# Mutating a minibinder against a transthyretin-like protein

The target was a transthyretin/hydroxyisourate hydrolase domain-containing protein from Pseudomonadota. Its binding site spanned several beta strands and the loops beside them. The structures here were all predicted, and every binding outcome was inferred from them rather than measured.

Target sequence: MAVVSSHALNAVDGSHAGGIAVRLINLDTGETLFDTTMDEGGRLVREIADPEPTARYEMVFETGDYWESRVAQTHGVRIMHEAVVRFTMPDPAGRYHVPLILSPHGLSLWCSTEHG

Starting binder, 94 residues: GIINYDLEDVAASMKRAARAVKKRYPSVAKEALDELVDELVEVVKKYGDGVTEDELKFIAEQVLQEFGQNRSLGENVPPESSANVYKKAIEWAQ

Predicted starting complex, target first:
């Protein structure tokens, strides 16, 4: 059983970025493994049964809706409406953390295995 | 907790990242970047146990880049807000 986790943070005010729609897709098969929302604290934790070790996975965060509700924190025309990362899960019991730091016109996103 | 990092190396990396941010976003005050670095070092001292040196460095670089970009676009981001982002981000890495 693998675990995919994320935590979304607002770079403008330092708060948790909650309620963002997020989905995980196996690009090799087209299967959607989950399609859900991050919780109020901007967190996601999902168990994945038997991920394919060589498959390419894509995680999509619908960040545009988050900023549309927060017009006081945004200036100018926003053109970035999704954050997308592709990664592999070679360890079927691995822990894969995909944190996200959101700005209105910028994004920091990375992938790690284990907590160190 | 278990300390998996050298604080001096982490702090040096943060200072290098802050200099890179200053070059990329010259309008951002050096004093604000210096204050943020000081805040990030304090977060590592208090909450860095269980986090690898590479992860502490990398996450700090992302926090500094976001701070610089937002400030350069006119957002008044206090250094302590960015330090709180860092604290939250490294808590997941523990």
């Amino acid at each position: 059983m693998a675990v995919v986790s994320s935590h979304a943070l607002n770079a403008v005010d330092g708060s948790h970025a909650g309620g963002i729609a997020v989905r995980l897709i196996n690009l090799d098969t087209g299967e959607t493994l989950f399609d859900t929302t991050m919780d109020e604290g901007g967190r996601l934790v999902r168990e994945i049964a038997d991920p394919e070790p060589t498959a390419r996975y894509e995680m999509v965060f619908e960040t545009g809706d988050y900023w549309e509700s927060r017009v006081a924190q945004t200036h100018g025309v926003r053109i970035m409406h999704e954050a997308v990362v592709r990664f592999t899960m070679p360890d079927p019991a691995g822990r894969y953390h995909v944190p996200l730091i959101l700005s209105p016109h910028g994004l920091s996103l990375w992938c790690s295995t284990e907590h160190g | 907790g278990i300390i998996n990092y050298d604080l001096e190396d982490v702090a040096a990396s943060m200072k290098r990242a802050a200099r890179a941010v200053k070059k990329r976003y010259p309008s951002v005050a050096k004093e604000a970047l210096d204050e943020l670095v000081d805040e990030l070092v304090e977060v590592v001292k208090k909450y860095g146990d269980g986090v690898t040196e590479d992860e502490l460095k990398f996450i700090a670089e992302q926090v500094l880049q976001e701070f610089g970009q937002n400030r350069s676009l006119g957002e008044n981001v206090p250094p302590e807000s960015s330090a709180n982002v860092y604290k939250k981000a490294i808590e997941w890495a523990q």

The binder's third helix lay along the target's I101, S103, H105, S108 and W110, and its fourth helix met H7, L9, G14 and their neighbours. The loop between these helices reached the target's H75. Each design was made from the best sequence so far, called the parent sequence.

Design 1. W92D replaced a fourth-helix tryptophan that hydrogen-bonded to the target's H7 and rested against H7, R43, V45 and H97. Predicted binding was greatly improved, and this became the parent sequence. Aspartate kept the H7 and H97 contacts, while the binder's E75 settled against the target's H75. A negative charge probably suited the nearby R43.

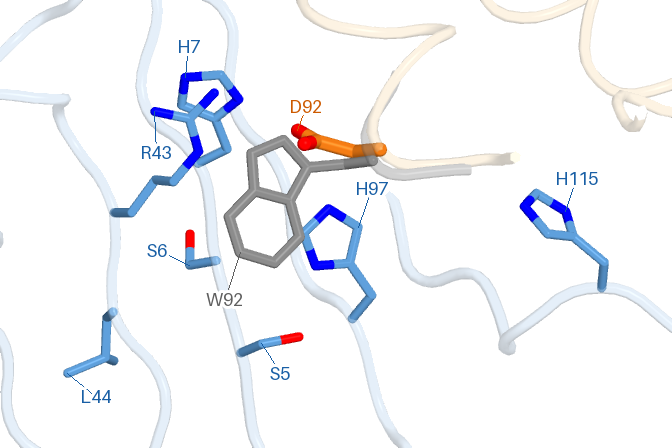
W92D near target H7, R43 and H97, with the old side chain gray, the new one orange and target residues blue. Dashes in these pictures mark polar contacts in a single prediction; the discussion ignores those that don't recur across predictions.

Design 2. N70L changed a third-helix asparagine that hydrogen-bonded to the target's S103. This binder was a weaker predicted hit than the parent sequence and was dropped. Leucine touched the target's A11, V12 and S103 but could not form that bond, and the binder's V77 and S81 lost contacts with the target's V12 and D13. The added nonpolar contact apparently did not cover those losses.

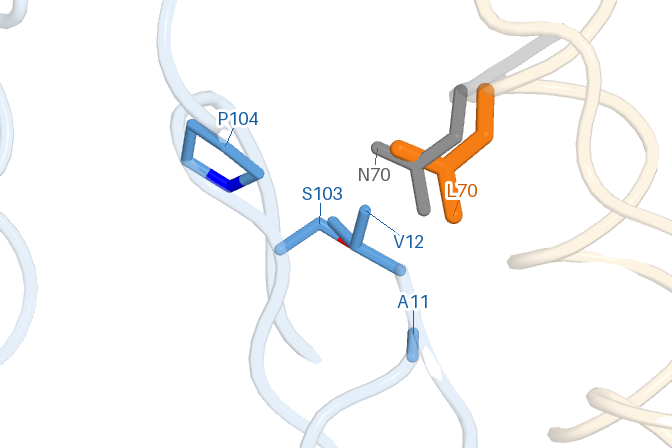
N70L beside target A11, V12 and S103.

Design 3. K88Y swapped a fourth-helix lysine that lay against the target's L9 and H16 and hydrogen-bonded to the G14 backbone. It was modelled as an affinity-enhancing change and carried forward. Tyrosine gave up the bond but kept both neighbours, so a flat ring may have covered L9 and H16 better than a flexible, charged chain.

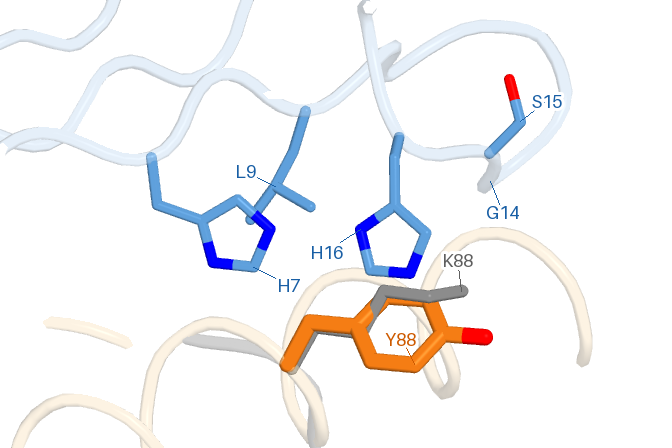
K88Y with target L9, G14 and H16.

Design 4. Q69N shortened a third-helix glutamine that hydrogen-bonded to the backbone of the target's H105. Predicted binding was preserved, and the parent sequence stayed as it was. Asparagine only grazed H105 and G106, suggesting that the original bond contributed little.

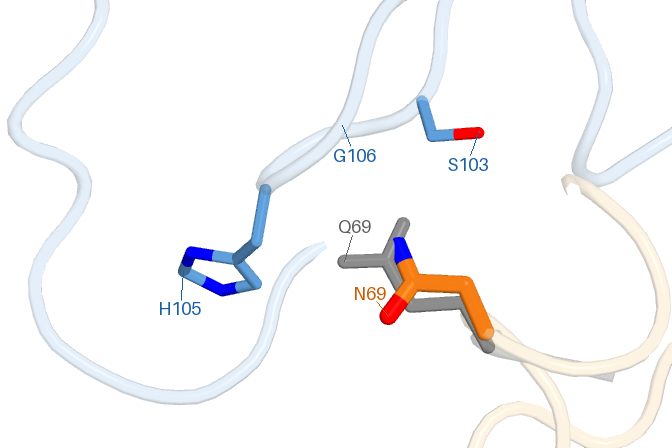
Q69N near target H105 and G106.

Design 5. D92S replaced the aspartate that hydrogen-bonded to the target's H7 and touched H7 and H97. In computed binding, the variant was impaired, so aspartate stayed. Serine kept the bond and the H97 contact but no longer sat snugly against H7. Its shorter reach or missing charge could have been responsible.

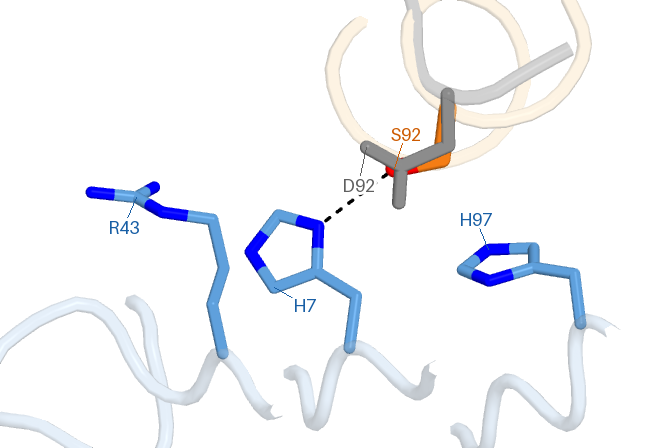
D92S among target H7, R43 and H97.

Design 6. S82W put tryptophan in place of a fourth-helix serine that just brushed the target's A11. The result was a far weaker predicted hit and was discarded. No reliable bound arrangement emerged, leaving no contacts to interpret. One possibility was that the large ring had no room between the helix and the target.

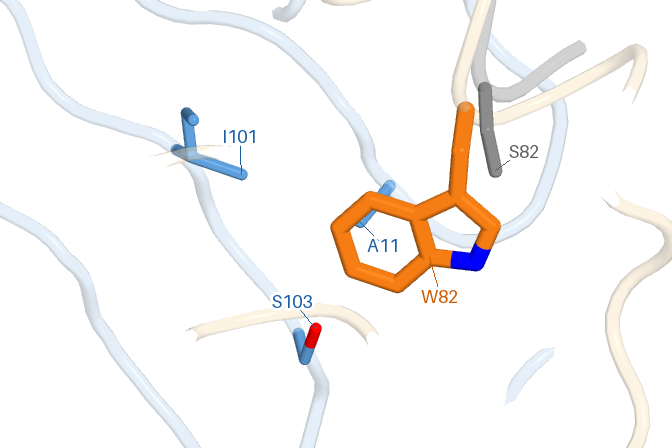
S82W with target A11, I101 and S103.

Design 7. N70A trimmed the asparagine that hydrogen-bonded to the target's S103. This was predicted to reduce affinity and was not kept. Alanine scarcely reached S103, and the binder's Q62, H-bonding E66 and Q69 each lost a contact, although its E75, S81 and N84 gained others. With leucine also faring worse, the asparagine's bond seemed to help position the third helix.

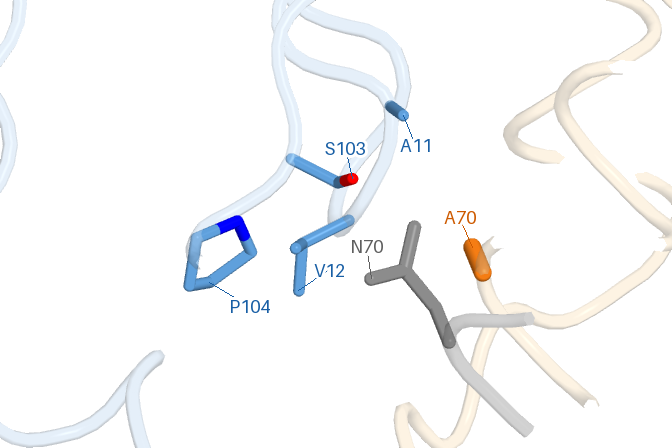
N70A near target A11, V12 and S103.

Design 8. E75Y changed a loop glutamate that touched the target's Q73 and H75 and hydrogen-bonded to the latter. Modelled binding improved, and the mutation joined the parent sequence. Tyrosine nestled among the target's V12, T74, H75, P104 and H105, hydrogen-bonding to H105 and the H75 backbone. The binder's E66 lost contact with the target's A11, but a ring bridging several target loops probably outweighed that.

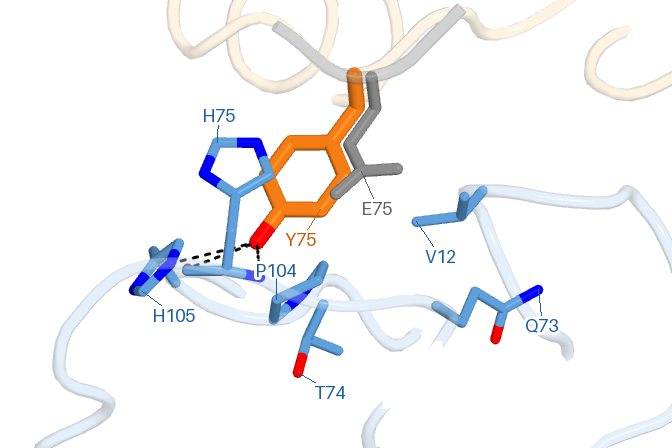
E75Y among target V12, T74, H75, P104 and H105.

Design 9. E66D shortened a third-helix glutamate that lay against the target's I101 and S108 and hydrogen-bonded to S103 and S108, including the S108 backbone. Predicted binding was essentially unchanged, and glutamate remained. Aspartate held only a bond to S108, so the contacts did not explain why the swap cost so little.

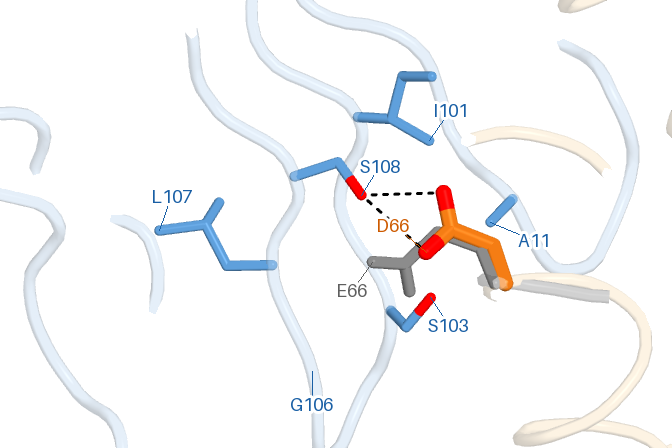
E66D beside target I101, S103 and S108.

Design 10. P78E replaced a loop proline that skimmed the target's V12. The predicted hit was comparable to the parent sequence and was not adopted. Glutamate found no lasting partner, and the binder's Q62 slipped off the target's S108. Position 78 appeared to be peripheral.

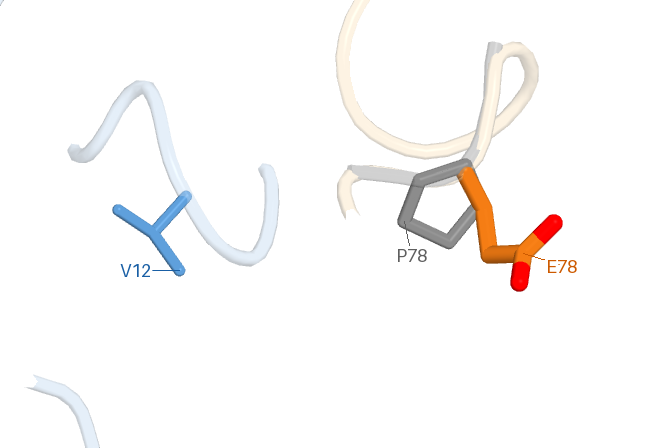
P78E near target V12.

Design 11. V77L enlarged a loop valine that rested on the target's V12. The change was computed to reduce affinity sharply, and valine stayed. Leucine still touched V12, so the contacts offered no explanation. The loop may have needed valine's compact, beta-branched shape to hold its conformation.

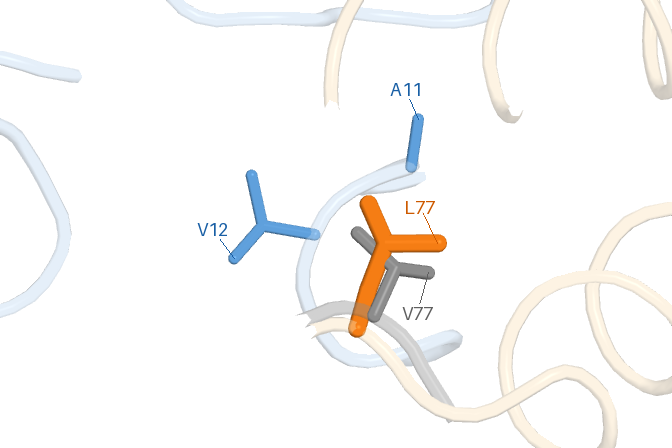
V77L with target A11 and V12.

Design 12. G74L added a bulky side chain at a loop glycine that made only glancing contact with the target's H75. Expected binding was preserved, and the parent sequence was retained. Leucine hardly engaged H75 either, perhaps because it pointed away from the interface.

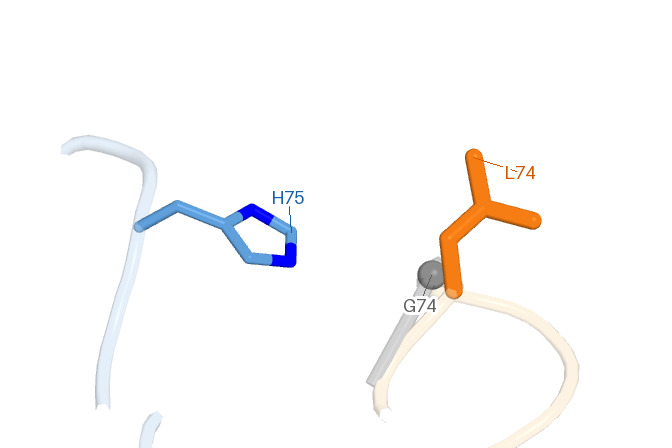
G74L beside target H75.

Design 13. G74S put a small polar residue at the same glycine, on the fringe of the target's H75. Predicted binding was about the same, so glycine remained. Serine's contact was just as faint, suggesting that neither size nor polarity mattered much here.

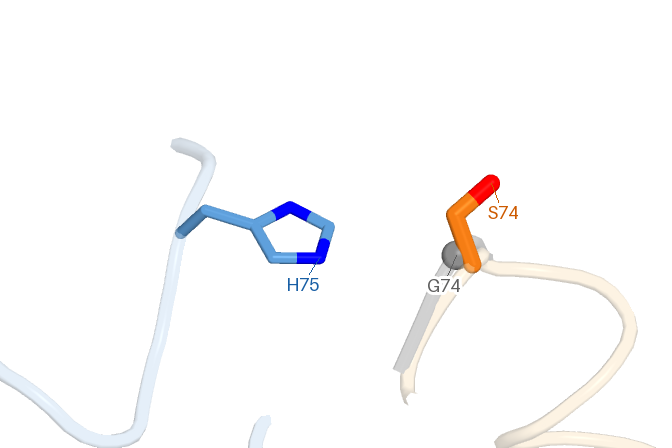
G74S beside target H75.

Design 14. D92N neutralized the aspartate, which in this parent sequence formed a salt bridge with the target's R43 alongside its H7 and H97 contacts. The binder was a weaker predicted hit and was set aside. Asparagine hydrogen-bonded to H7 and R43 but lost the salt bridge and the H97 contact. Since the two side chains are nearly the same size, this pointed to charge, consistent with the serine and tryptophan results.

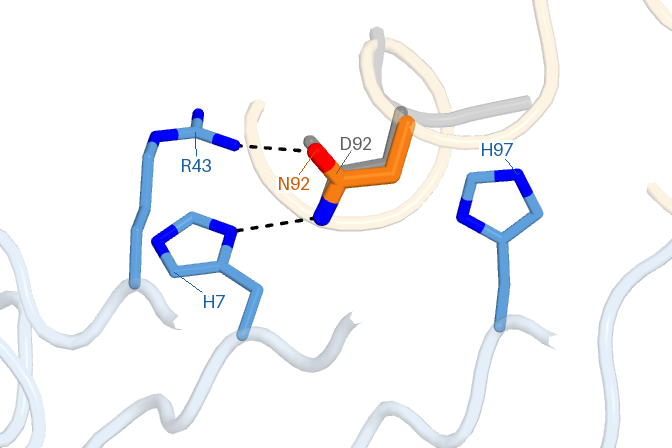
D92N with target H7, R43 and H97.

Design 15. E66H replaced the glutamate that touched the target's I101 and S108 and hydrogen-bonded to S103 and S108. It was predicted to enhance affinity and was carried forward. Histidine still bonded to both serines while fitting against A11, I101, G106 and L107. The binder's Q62 left the target's W110 and gained a bond to S108, and its Q69 leaned onto the target's H105. A polar ring probably suited this partly nonpolar patch better than either acid, whose charge would be costly to bury.

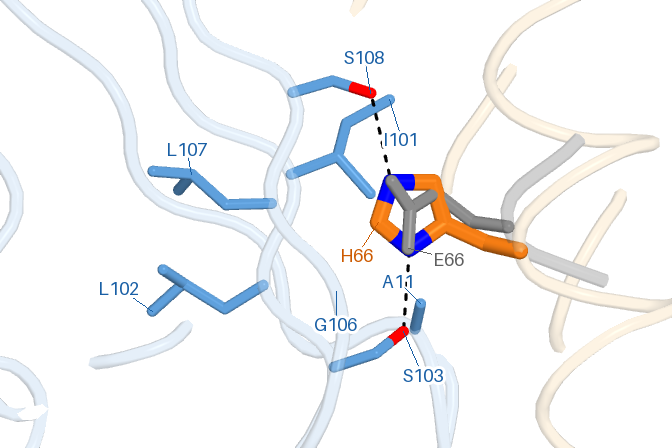
E66H among target A11, I101, S103, G106, L107 and S108.

Design 16. L73F exchanged a third-helix leucine that lay against the target's H105. Modelled binding was preserved, and leucine stayed. Phenylalanine reached the target's H75 and G76 as well as H105, and the binder's Q69 gained a hydrogen bond to the target's G106 backbone. Why these extra contacts brought no clear benefit was not evident.

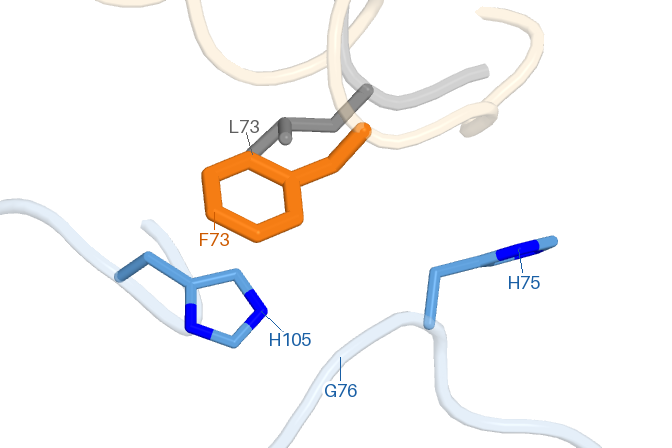
L73F near target H75, G76 and H105.

The best sequence overall was design 15, carrying E66H/E75Y/K88Y/W92D. It was predicted to bind far better than the start, with a confidently modelled interface.

Final binder: GIINYDLEDVAASMKRAARAVKKRYPSVAKEALDELVDELVEVVKKYGDGVTEDELKFIAEQVLQHFGQNRSLGYNVPPESSANVYKYAIEDAQ

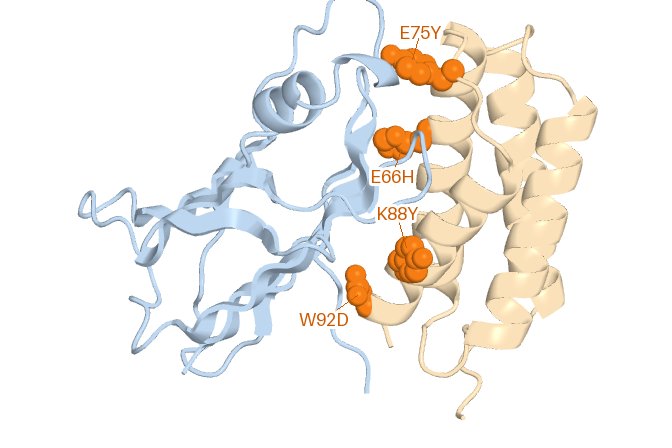
The whole final complex, with the target pale blue, the binder pale orange and the side chains that differ from the start as orange spheres.

For this target, the predictions favored a negative charge at binder position 92, facing the target's H7, R43 and H97. They also favored polar rings at three binder positions: tyrosine at 88 over the target's L9 and H16, tyrosine at 75 among its loops, and histidine at 66 beside its S103 and S108. The binder did best keeping a hydrogen-bonding asparagine at 70, a compact valine at 77 and a small serine at 82. Its F58 and I59 covered the target's W110, and its V85 sat on the target's L9 and I101, although these nonpolar contacts were never varied.

The predictions most strongly disfavored extra bulk at binder positions 77 and 82 and tryptophan at 92. They also went against smaller neutral residues at 92 and nonpolar ones at 70. Binder positions 69, 73, 74 and 78 tolerated the mutations tried, with no clear predicted gain or loss.